Engineer: The target is the PTS sugar transporter subunit IIA from Clostridium innocuum: MKDKEEILDIICRNAIEKYKLDDEFLEVIKAREQITSSYFGNCIAVPHPLTPFSDETFVSLGVLKKPIAWDKNHNVRVVMLVSIEKNNPKAFQFWYYMSTFVRNEELLQNFFKKTSFLRFTEILKISLEKDFD

The starting nanobody, numbered sequentially along its chain, is: QVQLVESGGGLVQPGGSLRLSCAASRSISSIDGAGWYRQAPGKERESVASHWTGGYTSYADSVKGRFTISRDNAKNTVYLQMNSLKPEDTAVYYCTTLRYRNLGFSWGQGTQVTVSS

A model of the two together, with the target as the first chain:
């Protein structure tokens, strides 16, 4: 069974290759995780760097077959690695969308039913429009 | 939930300066981010400036070099120093704060900034 450290290694190394990140990215994510757990609720963890690290904003998704321990009190089934690009003017809106998404069980059920980047972005847009109306 | 109250807006001539304040109802020393947004009539609300744990700041391209975000944990206040103001900066300015874990995300009521001759 893979543990938290192995999962972080896998998802971060995949992101480093895909987004051509400096190898230091993994250690930046681990350093942030050691400050406090990135558990956001509903069996979802959102590892992220403390300060912007990448040239692009991205989300890398890991869906686990069975829950793993993420911190003392919580198990996770979904790991959403987030990196928001330097100087992104929508960083607060992104984190607000993330909090809305992880708290909404209907949106989560839809996400798990059909897992795709296009569907994920569509769900986030719907959440934004309700919050600003 | 943190209550936020913005102040310091007003009418100012082009080239002038204003300092906006955002008073928080609780300690802000433990927040992960603080930011300023603005909304002009008929436009979408846009991010202006943000300040993050670790000292990172980010600015919209249209305000870089003119606006400075800062925070004073002892006063539970976030500031936006606005210099070299332009008519395009006319908007209602909103303060926000963010905690990643158990997210508390709130808007104040805003403060009007009008830049006009």
């Amino acid at each position: 069974m893979k543990d938290k450290e192995e999962i972080l290694d896998i998802i971060c190394r995949n992101a480093i290759e895909k987004y051509k990140l400096d190898d230091e990215f993994l250690e930046v994510i681990k350093a942030r995780e050691q400050i406090t757990s990135s558990y956001f609720g509903n069996c979802i963890a959102v590892p992220h760097p403390l300060t912007p690290f990448s040239d692009e904003t991205f989300v890398s998704l890991g869906v686990l077959k069975k829950p793993i321990a993420w911190d003392k009190n919580h198990n996770v089934r979904v790991v959403m690695l987030v990196s928001i690009e330097k100087n992104n003017p929508k960083a607060f809106q992104f984190w607000y969308y993330m909090s809305t998404f992880v708290r909404n069980e209907e949106l989560l059920q839809n996400f798990f039913k059909k897992t795709s980047f296009l569907r994920f972005t569509e769900i986030l847009k719907i959440s934004l429009e309700k919050d600003f109306d | 939930q943190v209550q936020l109250v913005e102040s310091g807006g007003g009418l100012v001539q082009p080239g002038g300066s204003l300092r906006l304040s955002c008073a928080a109802s609780r300690s802000i020393s433990s927040i992960d981010g603080a930011g300023w947004y603005r909304q002009a009539p008929g436009k979408e609300r846009e991010s202006v400036a943000s300040h993050w744990t670790g000292g990172y700041t980010s600015y919209a391209d249209s305000v870089k070099g003119r606006f400075t975000i800062s925070r004073d944990n002892a006063k539970n206040t976030v500031y936006l120093q606005m210099n070299s103001l332009k008519p395009e900066d006319t908007a209602v300015y909103y303060c926000t704060t963010l905690r990643y874990r158990n997210l508390g995300f709130s808007w104040g009521q805003g403060t009007q900034v009008t830049v006009s001759s």

Analyst: Every structure and outcome here is computed, and none comes from a binding measurement.

Engineer: What do Ile31→Val, Gly35→Asn and Leu98→Tyr do to the binder?

Analyst: They are predicted to impair binding. Originally, Leu98 in CDR3 rests against target Phe92 and Trp95, while in CDR1 Gly35 grazes Phe92 and Ile31 has no steady partner. The variant has no reliable pose, so the cause is unclear.

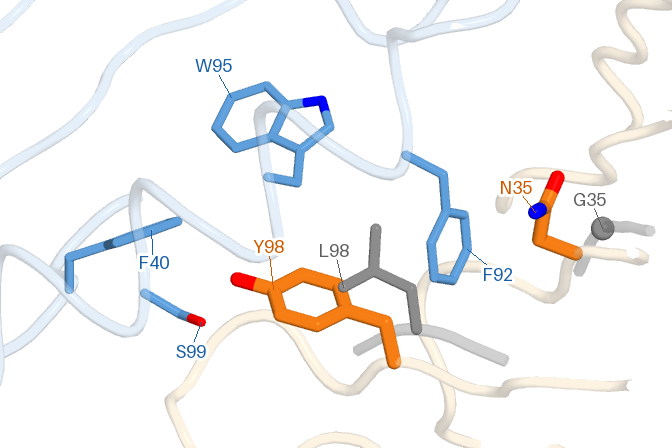
Leu98→Tyr and Gly35→Asn, with old side chains gray, new ones orange, and target Phe40, Phe92, Trp95 and Ser99 blue. Throughout, dashed lines are the polar contacts of just the one model drawn; the text goes by what most predictions agree on, which may be fewer bonds.

Engineer: And Leu98→His alone?

Analyst: It ranks lower than the start and cannot be placed confidently. Polar histidine may be a poor substitute for leucine against the target's aromatic Phe92 and Trp95.

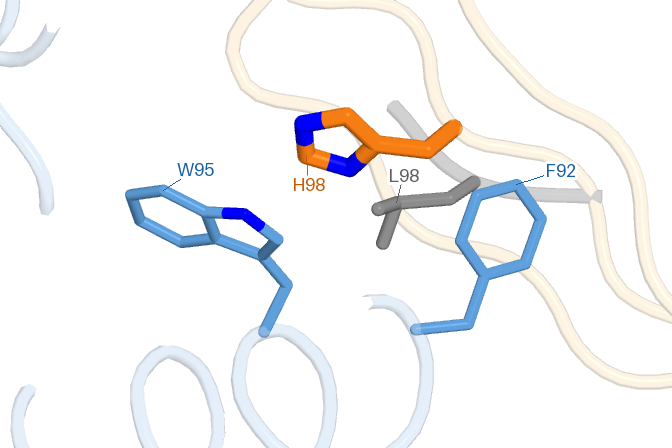
Leu98→His beside target Phe92 and Trp95.

Engineer: What about Phe105→Leu in CDR3?

Analyst: The ranking is essentially unchanged, so the start stays. Leucine keeps target Tyr96 but loses Phe92, and hydrogen bonds rearrange elsewhere. The ring seems dispensable in this setting.

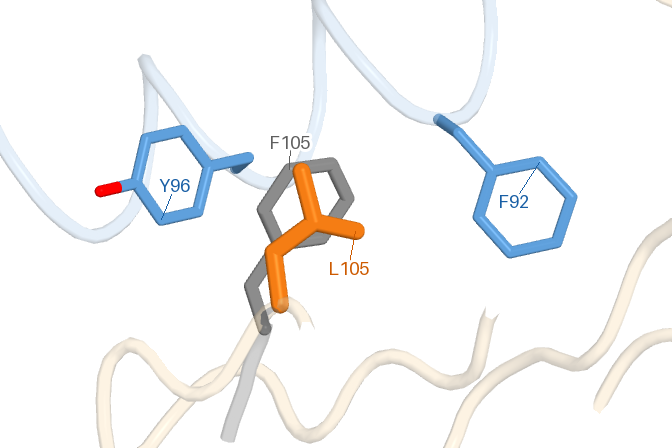
Phe105→Leu beside target Phe92 and Tyr96.

Engineer: How does Ile31→Val fare by itself?

Analyst: It ranks about level and is not kept. Neither side chain touches the target steadily, which may explain why trimming it matters little.

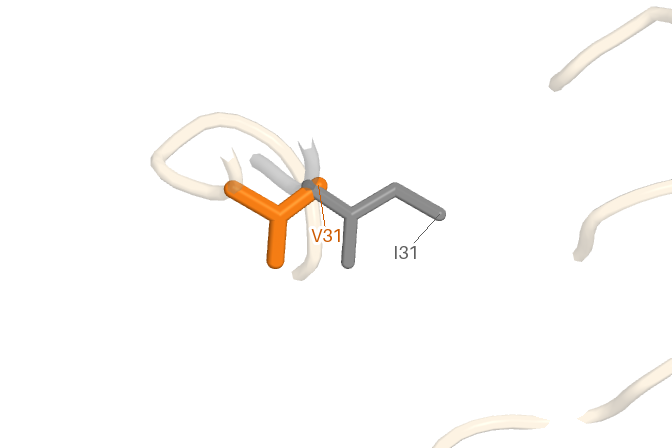
Ile31→Val, with no target residue near enough to draw.

Engineer: And Gly35→Asn, Leu98→Tyr and Tyr100→His?

Analyst: This variant ranks lower. It replaces the CDR3 tyrosine lying against target Phe40, His48 and Trp95, along with residues near Phe92, but yields no dependable pose to show which change matters.

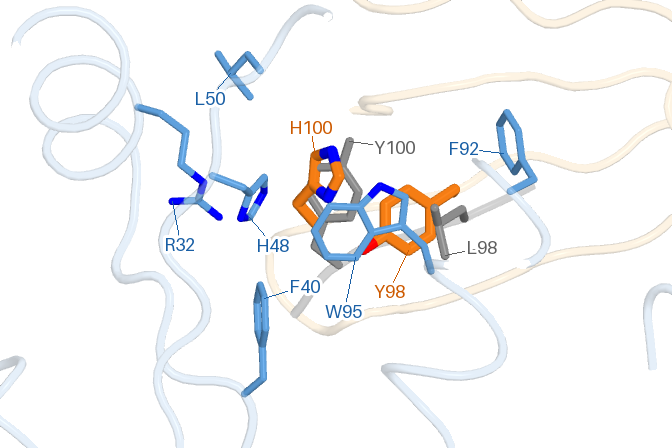
Tyr100→His and Leu98→Tyr among target Arg32, His48, Phe92 and Trp95.

Engineer: What follows from Asn102→Arg, Leu103→Phe and Gly104→Arg in CDR3?

Analyst: Predicted binding is impaired. The original stretch lies by target Arg103, which hydrogen-bonds to the backbone of binder Leu103. Added arginines might repel it, though the variant's placement is uncertain.

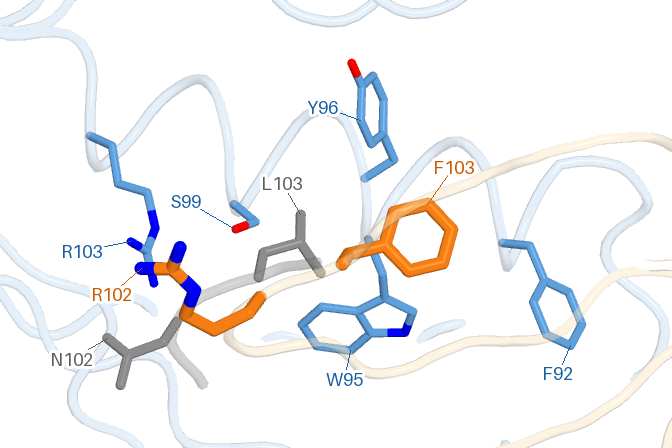
Leu103→Phe and Asn102→Arg near target Tyr96, Ser99 and Arg103.

Engineer: How about Gly33→Ala, Thr53→Pro and Ser58→Glu?

Analyst: That ranks far higher and becomes the running best. In CDR1, Ala33 packs against target Phe92, which glycine only brushed. In CDR2, Pro53 keeps the contact with target Leu50, while Glu58 reaches further than serine, meeting target Pro52 and Asn87 and hydrogen-bonding to the latter's backbone. Fuller packing and a stiffer loop may both help, but the mutations cannot be credited separately.

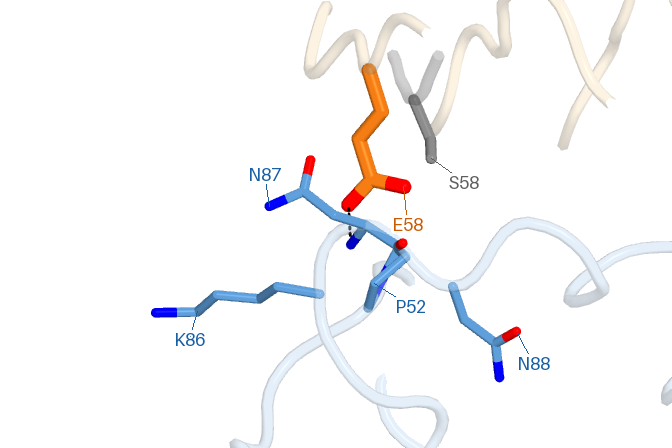
Ser58→Glu beside target Pro52, Lys86, Asn87 and Asn88.

Engineer: What does Gly35→Asn do on that background?

Analyst: It is predicted to improve binding and is carried forward. Asparagine settles against target Phe92, plausibly filling space that glycine leaves empty. The earlier losing variants containing it have different accompanying residues.

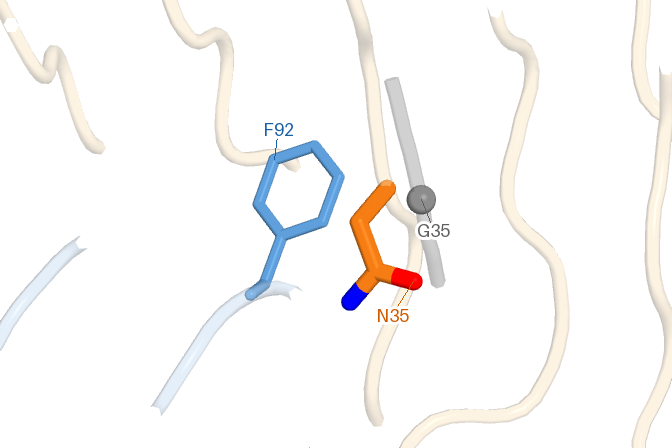
Gly35→Asn beside target Phe92.

Engineer: And Ala34→Val, Pro53→Thr and Tyr100→Leu?

Analyst: Together they rank far lower. Position 53 loses target Leu50, and binder Trp52 loses target Thr51 and Pro52. Leu100 still meets target Leu50 and Trp95 but lacks tyrosine's hydrogen bond to the Leu50 backbone, while position 34 remains marginal. A looser fit along this target loop is a likely cause.

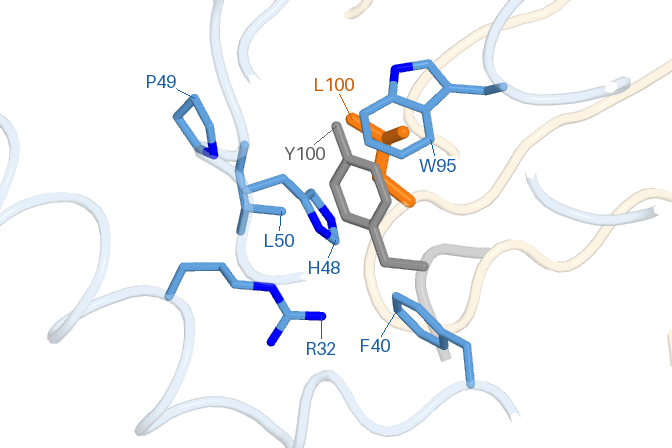
Tyr100→Leu among target His48, Leu50 and Trp95.

Engineer: What about Asn35→Gly, Pro53→Thr and Glu58→Ser?

Analyst: These reversions are predicted to impair binding greatly, and no trustworthy pose emerges. They remove side chains contacting target Phe92, Leu50, Pro52 and Asn87, suggesting that binder Ala33 cannot sustain the gains alone.

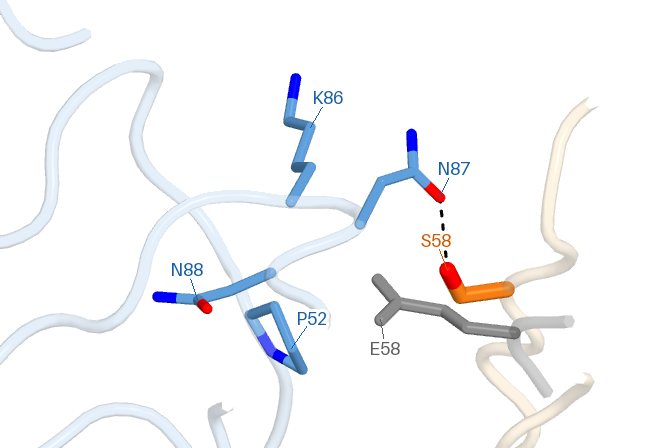
Glu58→Ser beside target Pro52, Lys86, Asn87 and Asn88.

Engineer: And Tyr100→His by itself?

Analyst: It ranks higher, giving a new running best. Histidine keeps the hydrogen bond to the target's Leu50 backbone, adds one to target His48, and bonds through its own backbone to target Arg32. A compact ring that can donate and accept hydrogen bonds seems to suit this partly polar site. Binder Ile31 also now reaches target Ile35 and Leu50.

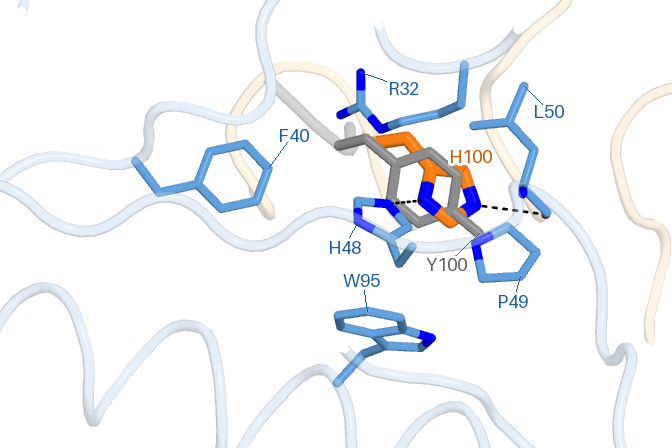
Tyr100→His among target Arg32, His48, Leu50 and Trp95.

Engineer: What comes of Ile31→Val, Glu58→Leu and Leu98→Tyr?

Analyst: Predicted binding improves, and all three are kept. Val31 preserves isoleucine's contacts, and Leu58 trades a hydrogen bond for packing against target Asn87. Tyr98 retains target Phe92 and Trp95 and hydrogen-bonds to His48, while binder His100 gives up its earlier bonds for a side-chain bond to target Arg32. Individual contributions are unresolved, but Val31 and Tyr98 also appear in a losing variant of the start, so context seems to matter.

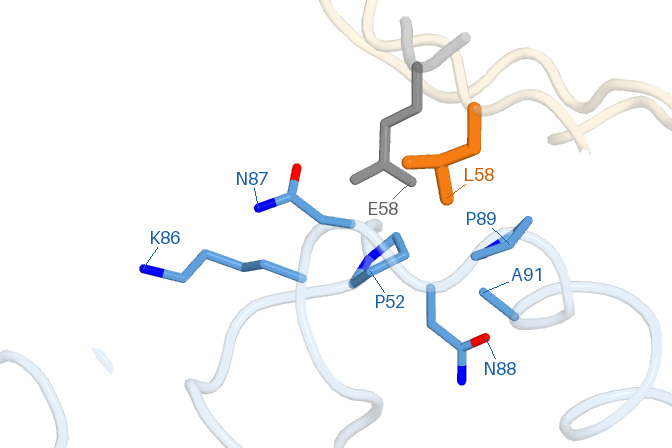
Glu58→Leu near target Pro52, Asn87 and Pro89.

Engineer: How does Leu58→Tyr compare?

Analyst: It ranks lower, so leucine stays. Tyrosine touches target Pro52 and Lys86 as well as Asn87, but binder Tyr56 loses Pro52 and its bond to the Asn87 backbone. The larger ring may gain its contacts at its neighbor's expense.

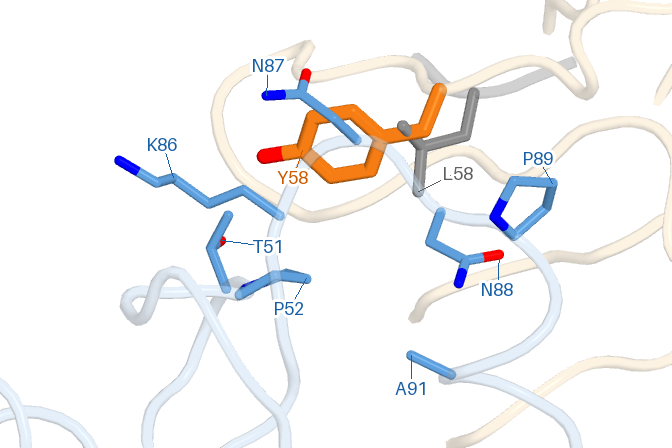
Leu58→Tyr near target Pro52, Lys86 and Asn87.

Engineer: And Asn35→Leu, Tyr59→Met and Tyr98→Leu?

Analyst: The variant ranks far lower. Both leucines maintain packing, but the hydrogen bonds from position 98 to target His48 and from binder His100 to target Arg32 disappear. Framework Tyr37 loses target Phe92 and Gln93, and position 59 loses a faint contact with target Pro89. Hydrophobic packing apparently does not make up for these losses.

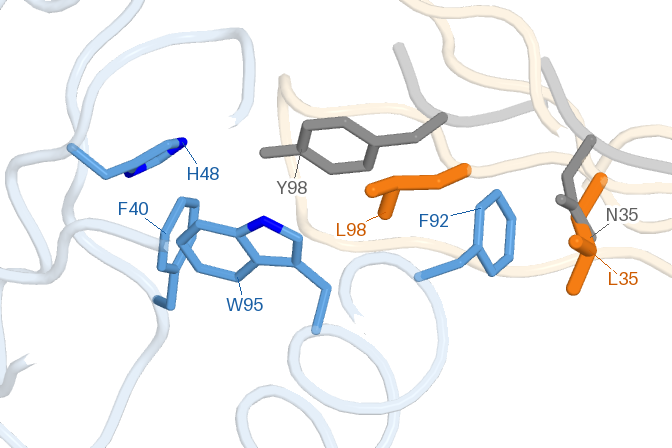
Tyr98→Leu and Asn35→Leu among target Phe40, His48, Phe92 and Trp95.

Engineer: What about Ala33→Val, His100→Arg and Phe105→Tyr?

Analyst: They are predicted to impair binding sharply. With no credible pose, explanations are tentative: valine may crowd target Phe92, arginine may repel target Arg32, and tyrosine adds a hydroxyl to a largely aromatic patch.

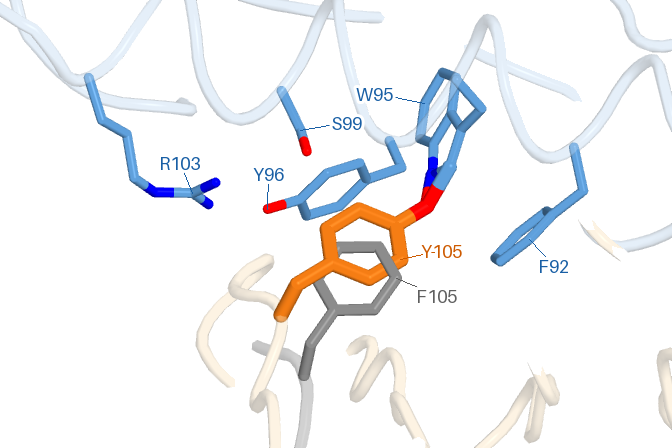
Phe105→Tyr among target Phe92, Trp95, Tyr96 and Ser99.

Engineer: And Tyr56→Leu, Tyr98→His and Asn102→Val?

Analyst: That combination ranks far lower. Leu56 keeps target Pro52 but loses tyrosine's hydrogen bonds to Asn87. His98 bonds to target Trp95 instead of His48, and Val102 loses a glancing contact with target Arg103. The tyrosines' reach and hydroxyls may be what is missing.

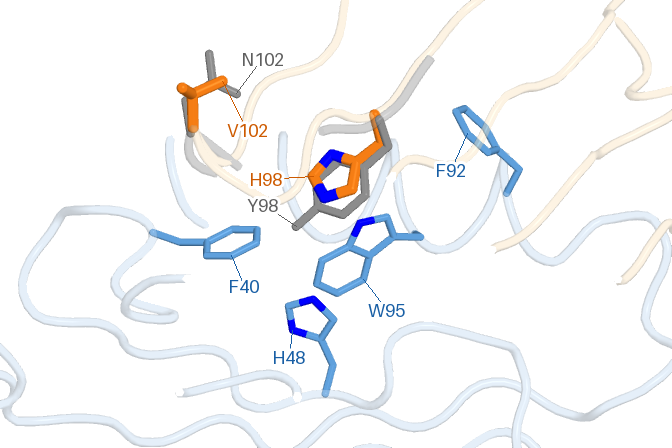
Tyr98→His and Asn102→Val with target Phe40, His48, Phe92 and Trp95.

Engineer: How do Asn35→Leu, Trp52→Val and His100→Tyr fare?

Analyst: Modelled binding is greatly impaired, and the pose is unresolved. Binder Trp52 spans target Thr51, Pro52, Ala91 and Phe92, a surface valine probably cannot cover. The other mutations, facing target Phe92 and Arg32, could also contribute.

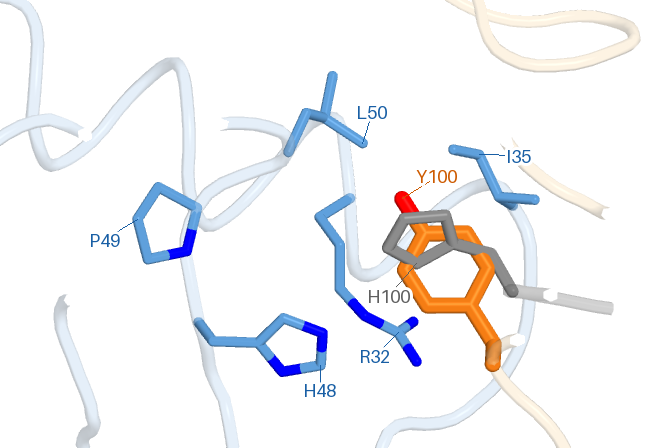
His100→Tyr among target Arg32, Ile35, His48 and Leu50.

Engineer: And Ala33→Val, Leu58→Asn and Tyr98→Ser?

Analyst: They rank far lower than the running best, without a reliable placement. Serine is probably too short to bridge target His48, Phe92 and Trp95, but its effect cannot be separated from added bulk at binder position 33 or polarity at 58.

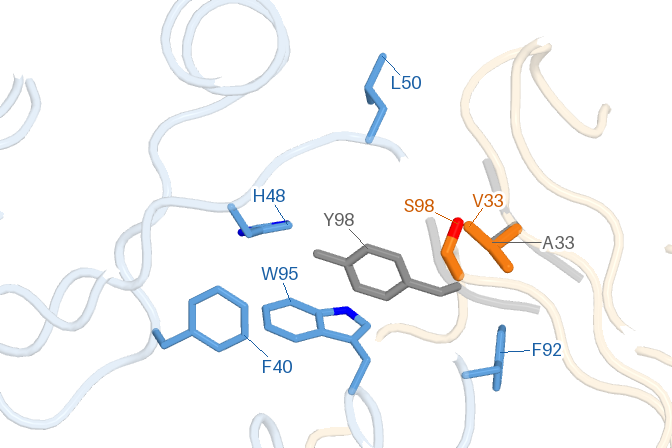
Tyr98→Ser and Ala33→Val, laid onto the earlier design's pose, near target His48, Phe92 and Trp95.

Engineer: Which design is best overall?

Analyst: The one carrying Val31, Ala33, Asn35, Pro53, Leu58, Tyr98 and His100. It ranks far higher than the start and has a confidently predicted interface: QVQLVESGGGLVQPGGSLRLSCAASRSISSVDAANWYRQAPGKERESVASHWPGGYTLYADSVKGRFTISRDNAKNTVYLQMNSLKPEDTAVYYCTTYRHRNLGFSWGQGTQVTVSS

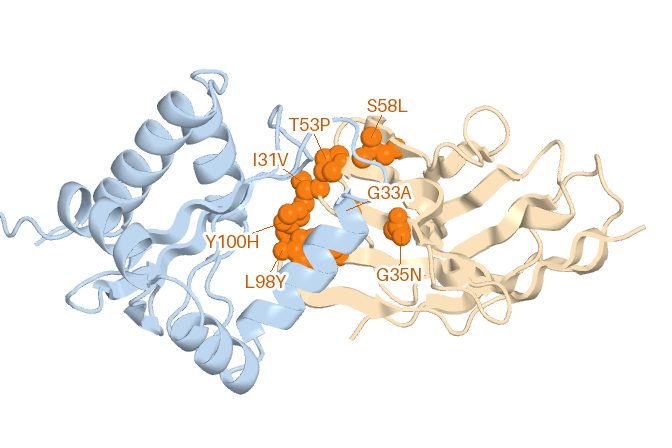
The final complex, with the target pale blue, the binder pale orange and side chains differing from the start as orange spheres.

Engineer: What does this target want from a binder?

Analyst: The predictions favor enclosing target Phe92 with small side chains at binder positions 33 and 35 and aromatic ones at 37, 52, 98 and 105. Around that core, they favor rings that also hydrogen-bond: binder Tyr98 to target His48, His100 to target Arg32, and Tyr56 to target Asn87. Binder Val31, Pro53 and Leu58 supply compact nonpolar packing. Only Asn35 and His100 show gains as single mutations.

The predictions argue against tyrosine at 58 and histidine at 98. Less certainly, since the evidence comes from combined mutations, they disfavor enlarging Ala33, putting leucine at 35, shrinking Trp52, Tyr56 or Tyr98, and placing arginines near the target's Arg32 or Arg103.